# Side-chain changes in a minibinder against an SKP1-like protein

The target is an SKP1-like protein from Asteraceae.

Target sequence: MSKKMLTFMSKDKQQFTIEEEFAVQSVTIRNMVEEDCASSVIPLPNVHSETLTLVIEYLNKQASVAENDLKKFVDEKQISTLLDLAKAASYLDIKGLMDLACEKLADLIKDMTVEELREIFQIENDFTPEEEQALRAEFPWAFEV

Starting minibinder sequence: RARRARRLWRALSPSEREVVRQRARNLFGEDFDFDLEEALENPDSPAGRLFFFLFEALLPARQ

Predicted starting complex, target first:
Amino acid sequence: MSKKMLTFMSKDKQQFTIEEEFAVQSVTIRNMVEEDCASSVIPLPNVHSETLTLVIEYLNKQASVAENDLKKFVDEKQISTLLDLAKAASYLDIKGLMDLACEKLADLIKDMTVEELREIFQIENDFTPEEEQALRAEFPWAFEV
Amino acid sequence: RARRARRLWRALSPSEREVVRQRARNLFGEDFDFDLEEALENPDSPAGRLFFFLFEALLPARQ
């Protein structure tokens, strides 16, 4: 088997190489390879180099570590980093990484309030306090933990 | 629990659902093509569990 290499370029113009075998965990990259569109540097304009480093580390590790040890990849990562990984995994369509990031994010946020979630994730709060109270009163079953 | 989230999702208007989808895209990128209803029906999936906890924060104010 030959080891064909692909080259990625991050949003901030850093170049990274990875074996094609590992890169095709990304459905997006797999489609490019199948369409013979991966022969030169592949720009990834939505992924900063810090995040792309972690994506490539994941892709390489998935091939070489036990699945339970792979969960350690996201241990100690901050919420902002996990969100960046989830965005990159969505952009690149990497199911394993998306699942891993989402699982860790869910664990970290499960006990947070709606107000904390909006602040951390920068989600618009267009409710007045009275509207939020009315929503909870109308659908109390939806807000049980 | 997924049943309760599905009921609330189904109570939203089409425009309210689109706001939730756009807010999810703001988190995960504009290329995000995620069936939120399917995710909420699949409580064992990591994405479904994450959206279960985020869902209330993603809701728009009623018009």

All structures and effects on binding described here are computational predictions, and none has been measured.

## 1. L8→Q

The first variant carries L8→Q in helix 1 of the binder and ranks about level with the starting design. The leucine rests against the target's F139, W141 and A142, whereas the polar glutamine finds no steady partner, and binder A11 also loses touch with target F139. These hydrophobic contacts appear dispensable in this background. The starting design is retained.

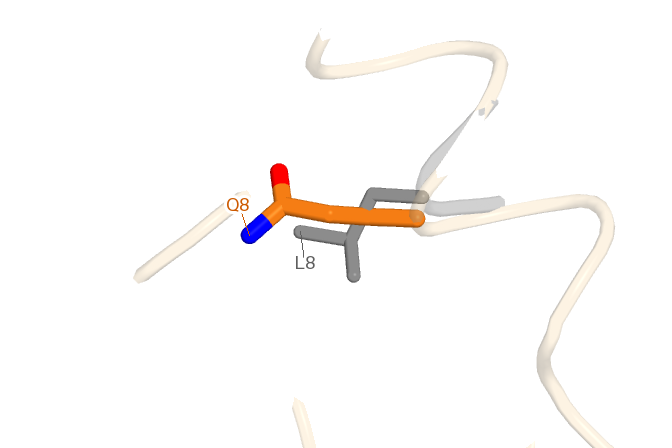
L8→Q, with the old binder overlaid on the new pose, the old side chain in gray and the new in orange; target residues, otherwise blue, are too distant to be drawn. The close-ups each come from a single predicted structure, whose polar contacts are dashed; only those that persist from model to model count as bonds in the text.

## 2. E56→P

With E56→P in binder helix 4, predicted affinity increases. The glutamate lies against target V114 and F143 and forms a salt bridge with R136, while proline only grazes V114, R118 and A142. Binder A11 again leaves target F139. Such losses do not explain the gain, although proline may favorably restrict the backbone near the end of the helix. This variant becomes the best design so far.

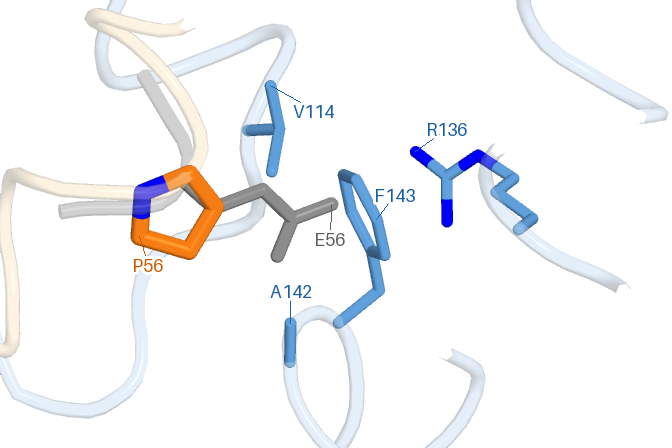
E56→P beside target V114, R136, A142 and F143.

## 3. E16→R and F53→Y

Combining E16→R in helix 2 with F53→Y in helix 4 gives a variant that is predicted to bind better. Binder E16 has no steady target contact, but arginine, with the opposite charge, forms a salt bridge with target E138. Tyrosine preserves the aromatic ring's contacts with target A106, I109 and K110.

Elsewhere, binder R4 gains target A142 and a hydrogen bond to the E144 backbone, binder A11 regains target F139, and binder L54 leaves target I109. The new charge pair is a plausible contributor, but neither change is tested alone. Both are carried forward.

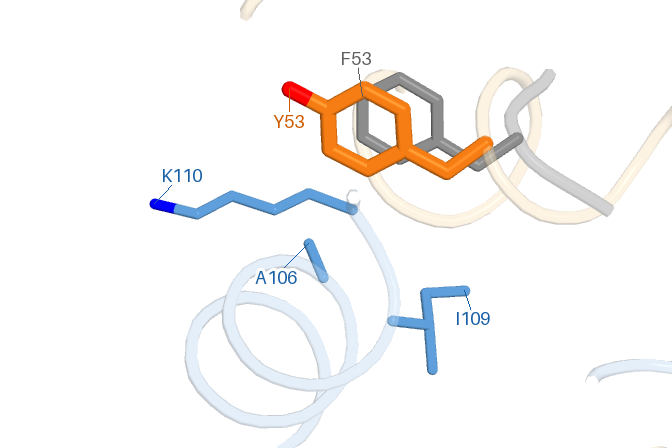
F53→Y among target A106, I109 and K110.

## 4. A11→E and F55→V

A11→E in helix 1 and F55→V in helix 4 leave predicted affinity essentially unchanged. Binder A11 touches target F139 and W141, of which glutamate keeps only W141. Neither side chain at position 55 engages the target steadily. Binder L54 exchanges target L117 for I109, and binder L59 gains target L135, so gains and losses may roughly cancel. The pair is not adopted.

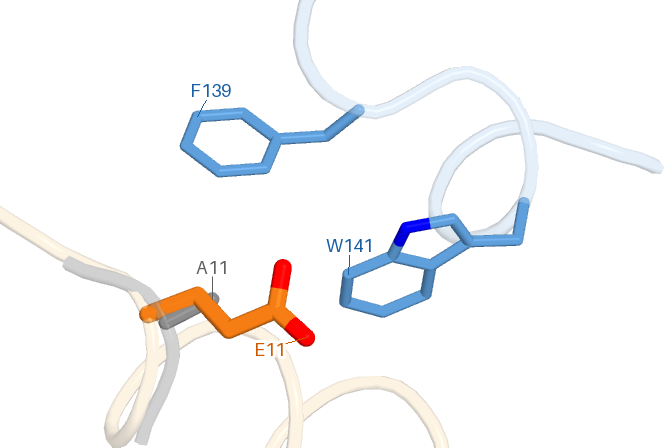
A11→E next to target F139 and W141.

## 5. L50→W and A61→Y

The modelled interface deteriorates sharply when L50→W in helix 4 accompanies A61→Y in the C-terminal loop. Binder L50 sits among target C102, L105, A106 and I109, and tryptophan extends further to L83 and F121. At position 61, tyrosine keeps target F127 and E131 but trades D126 for L135.

Although some other contacts form, binder R4 and D31 lose their hydrogen bonds to target E144 and S90, respectively. The bulky indole may strain the fit across the interface, but its effect cannot be separated from the tyrosine's. Both changes are discarded.

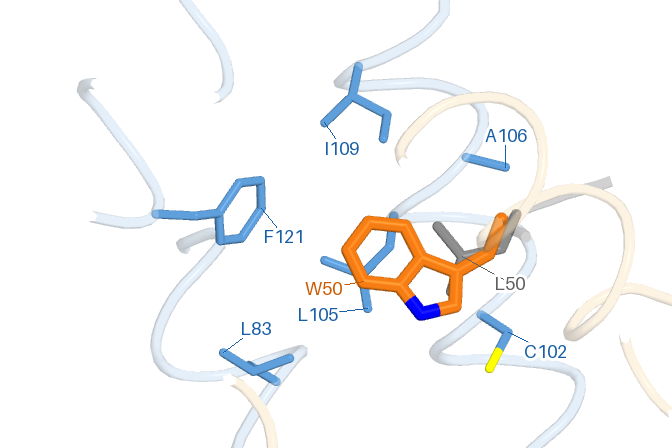
L50→W surrounded by target L83, C102, L105, A106, I109 and F121.

## 6. F28→E

The single change F28→E in helix 2 ranks far lower than the best design so far. Phenylalanine covers the nonpolar target residues L83 and A86. Glutamate still reaches L83 but brings its negative charge close to target D84. Binder F32 picks up target A86 and K87, while binder D31 and D35 lose their hydrogen bonds to target S90. Charge repulsion and the loss of a hydrophobic ring probably act together, and F28 stays.

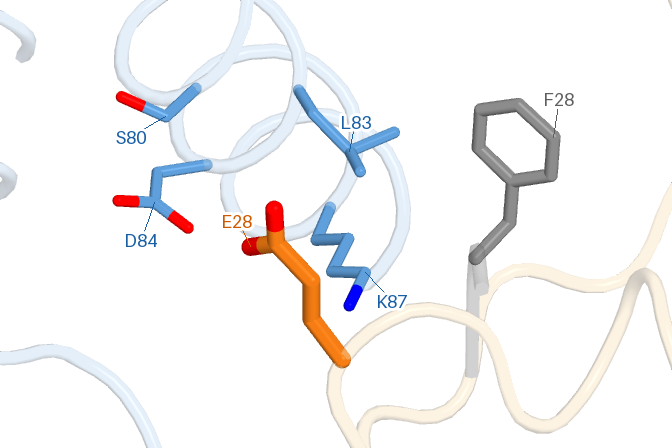
F28→E near target S80, L83, D84 and K87, with the old binder overlaid on the new pose.

## 7. R4→I and D35→W

A variant with R4→I in helix 1 and D35→W in helix 3 is predicted to bind about equally well. Isoleucine keeps target A142 but gives up W141 and the hydrogen bond to E144, which its side chain cannot donate. Tryptophan preserves the aspartate's hydrogen bond to target S90 and its contact with M98, and also leans against S90 and K95. This added surface may offset the losses, which include binder D31's contacts with target S90 and Y91. Neither change is kept.

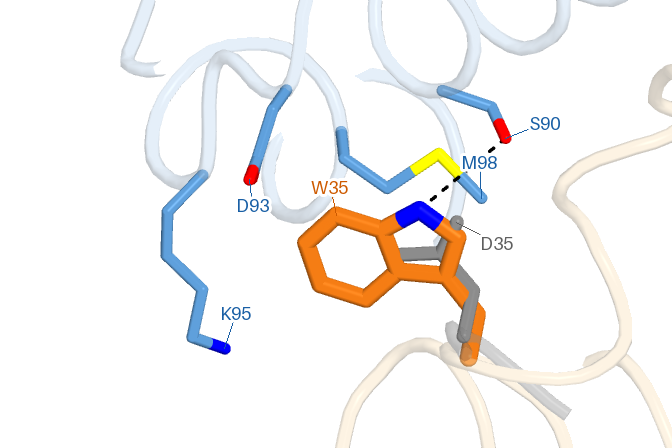
D35→W with target S90, D93, K95 and M98.

## 8. L50→I

Predicted affinity decreases steeply with L50→I in helix 4. Isoleucine retains target C102, L105 and A106 but no longer reaches I109. Further away, binder D31 loses target Y91, and binder D35 loses target S90 and M98. Leucine and isoleucine are equal in size and similarly hydrophobic, so shape is the likely cause: branching nearer the backbone seems to suit this pocket poorly. Leucine is retained.

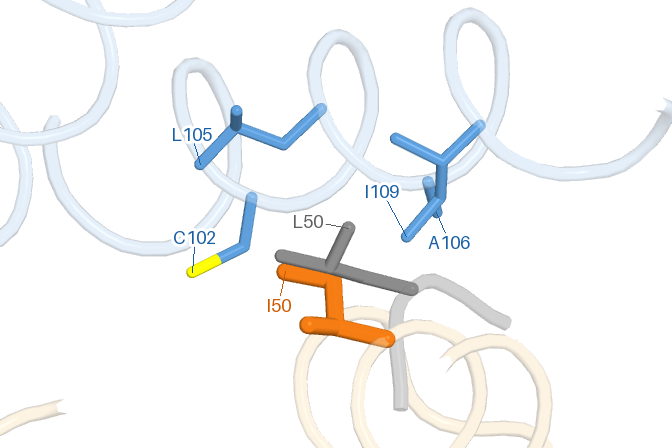
L50→I against target C102, L105, A106 and I109.

## 9. A2→R, A11→E and E37→D

The modelled interface improves with A2→R and A11→E in helix 1 together with E37→D in helix 3. Binder positions 2 and 37 have no steady target contact before or after, and E11 again keeps target W141 while losing F139. Binder R4 also leaves target W141, and binder L8 leaves target A142.

The contacts do not account for the improvement. A11→E also appears in the neutral variant 4, and no change can be credited individually. All three enter the best design so far.

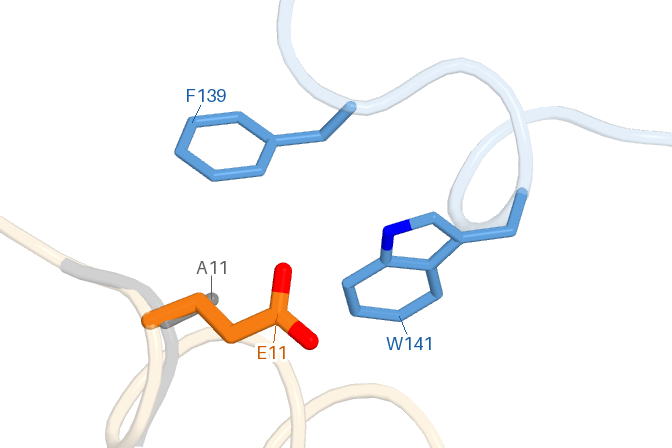
A11→E alongside target F139 and W141.

## 10. S15→A

S15→A in helix 2 makes no appreciable difference to the ranking. Neither serine nor alanine contacts the target steadily, which suggests that the hydroxyl contributes little to the interface. The binder keeps S15.

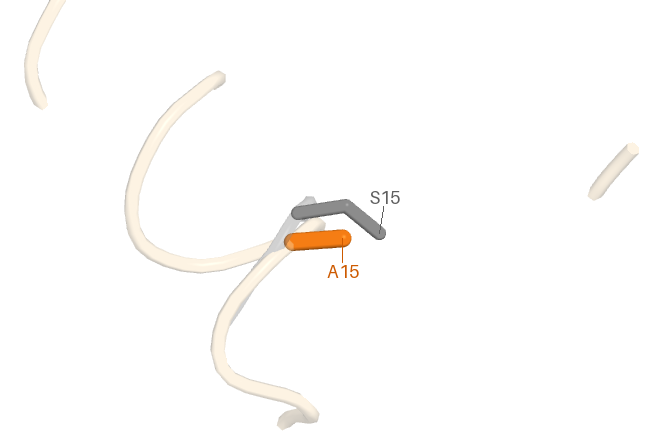
S15→A, with no target residue near enough to be drawn.

## 11. L59→A

After L59→A in the C-terminal loop, the design is predicted to bind worse. Leucine only brushes target D126, F127 and L135, and alanine keeps just a slight contact with F127. Binder A61 no longer rests against target D126, although binder L54 gains target I109 and the A57 backbone gains a hydrogen bond to target R118. The leucine may help position the loop despite its light contacts, and it remains in place.

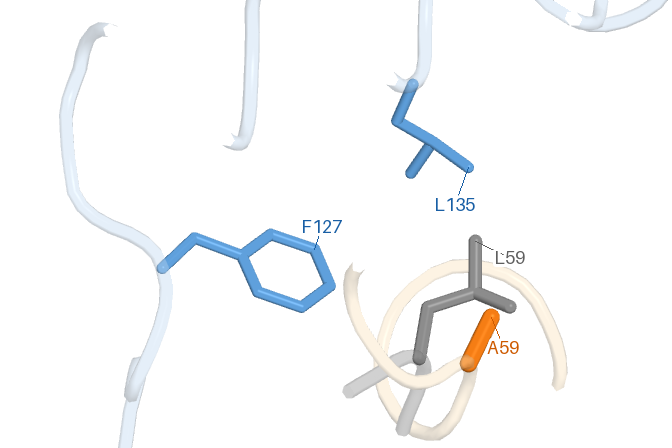
L59→A near target F127 and L135.

## 12. P46→R

Introducing P46→R in helix 4 decreases predicted affinity. Proline fits against target D99, C102 and E103. Arginine keeps D99 and E103, even forming a salt bridge with the latter, but loses C102. A flexible, charged side chain apparently does not make up for the compact ring, which may also stabilize the beginning of the helix. P46 is kept.

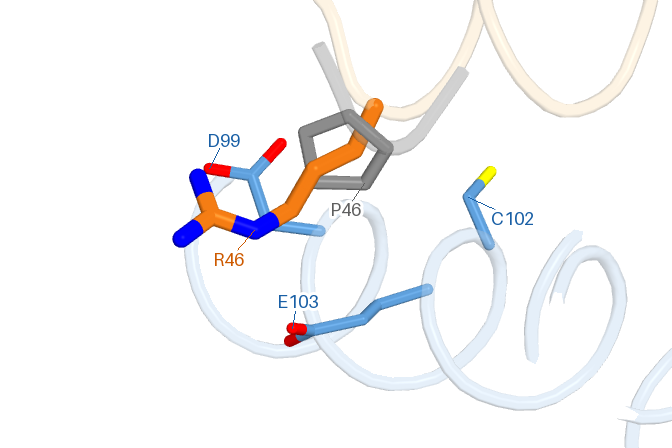
P46→R facing target D99, C102 and E103.

## 13. P46→A, Y53→I and P56→E

Three changes in helix 4, P46→A, Y53→I and the reversion P56→E, produce a variant that ranks lower. Alanine and isoleucine touch the same target residues as their predecessors. Glutamate regains target V114 and F143, though without its original salt bridge to R136.

Among other shifts, binder R23 gains a salt bridge with target E124, while binder L50 loses target I109 and binder D31 loses target S90 and Y91. The decline agrees with the preference for P56 in variant 2, but the other changes may contribute. None is adopted.

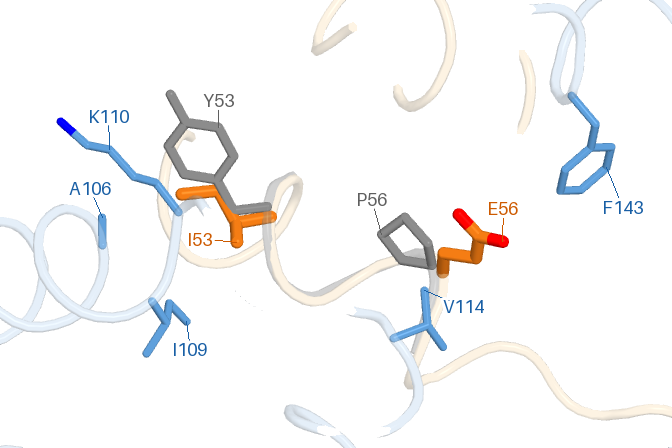
Y53→I and P56→E with target A106, I109, K110, V114 and F143.

## 14. D35→K, E38→K and L50→P

With D35→K and E38→K in helix 3 and L50→P in helix 4, the modelled interface deteriorates. Binder K35 keeps target M98 but lacks the aspartate's hydrogen bond to S90. The charge reversal at position 38 removes a salt bridge with target K95. Proline at position 50, like isoleucine, falls short of target I109, and it may also distort the helix. Any of these could be responsible, and all three changes are set aside.

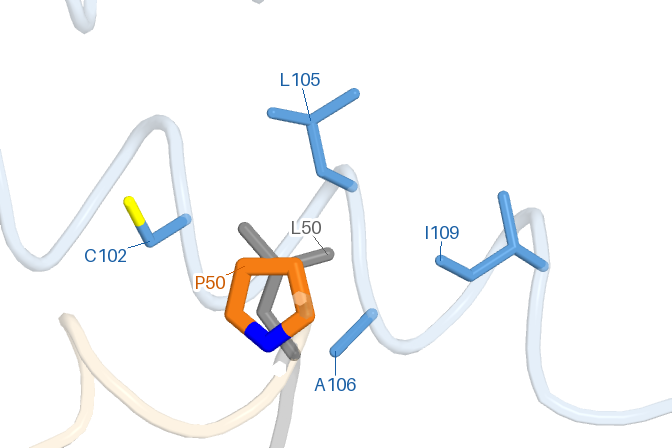
L50→P amid target C102, L105, A106 and I109.

## 15. R1→F and L58→S

The variant pairing R1→F at the N terminus with L58→S in helix 4 is predicted to bind far worse. Binder R1 only skims target K110, D111 and M112, and phenylalanine has no steady partner. Binder L58 lies against target I123, whereas the small, polar serine makes only marginal contact with I123 and F127.

The binder also shifts on the target, and its L50 loses target I109. Removal of the hydrophobic contact at position 58 is a plausible cause, though it is not isolated. The best design so far stands.

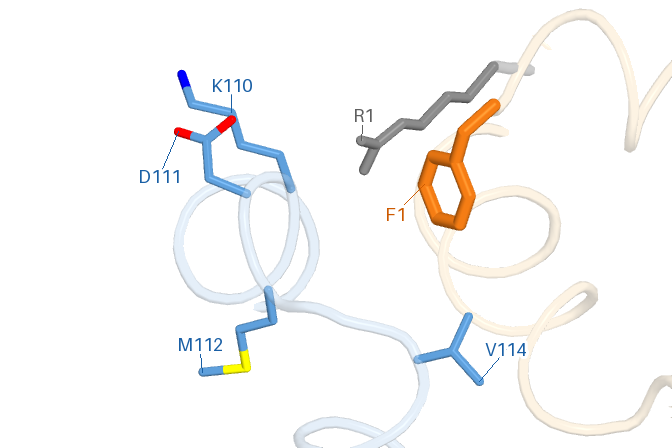
R1→F with target K110, D111, M112 and V114.

## 16. L8→Y, L59→S and P60→V

A large decrease in predicted affinity follows L8→Y in helix 1 combined with L59→S and P60→V in the C-terminal loop. Tyrosine keeps target F139 but exchanges W141 for L135 and E138. The two loop positions touch the region around target F127 only lightly, before and after.

The binder settles into a different position, its R4 losing target A142 and E144 and its R7 losing target W141. Variant 11 suggests that removing L59 contributes, while the larger ring and a less rigid loop may add to the effect. These changes are not kept.

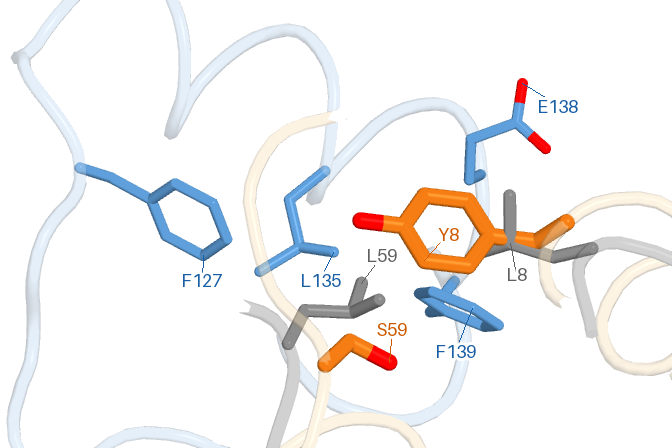
L8→Y and L59→S near target F127, L135, E138 and F139, with the old binder overlaid on the new pose.

## The final design and what the predictions favor

The best design overall is variant 9, which carries A2→R, A11→E, E16→R, E37→D, F53→Y and E56→P. It ranks far higher than the starting design, and its interface is predicted with confidence.

Final sequence: RRRRARRLWRELSPSRREVVRQRARNLFGEDFDFDLDEALENPDSPAGRLFFYLFPALLPARQ

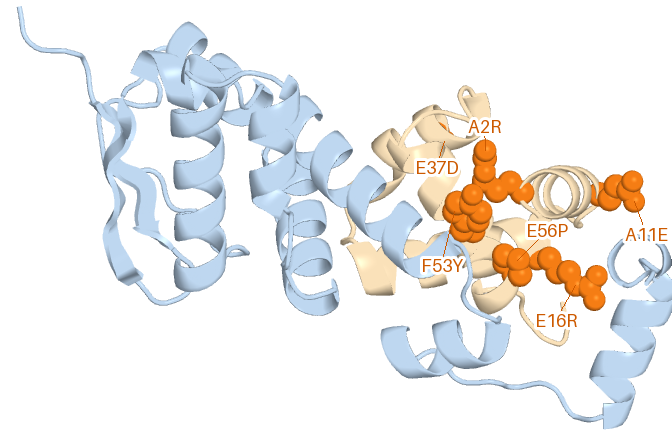
The final complex, with the target in pale blue, the binder in pale orange and side chains that differ from the start as orange spheres.

The predictions favor a closely fitted hydrophobic face on binder helix 4. Position 50 prefers leucine, which spans target C102, L105, A106 and I109. Around it, binder P46 meets target C102, the aromatic Y53 covers target I109 and K110, and binder L54, A57 and L58 extend the face over target L117, F121 and I123. Outside this helix, binder F28 suits target L83 and A86. Single changes also support binder P56 and L59, despite their slight contacts. Helix 1 lies along target F139, W141 and A142 and appears more tolerant.

Complementary charges border these surfaces: binder R16, R23 and R49 pair with target E138, D126 and D107, respectively, and binder E38 pairs with target K95. Binder D31 and D35 form hydrogen bonds with target S90. None of these polar positions is tested alone, so their individual value is less certain.

The predictions argue against an acidic side chain at binder position 28, arginine at 46, a shortened side chain at 59 and an altered shape at 50. Evidence from combined changes also cautions against serine at 58 and lysines at 35 and 38. In these models, the target favors well-fitted nonpolar side chains over extra bulk or a salt bridge gained at the cost of that fit.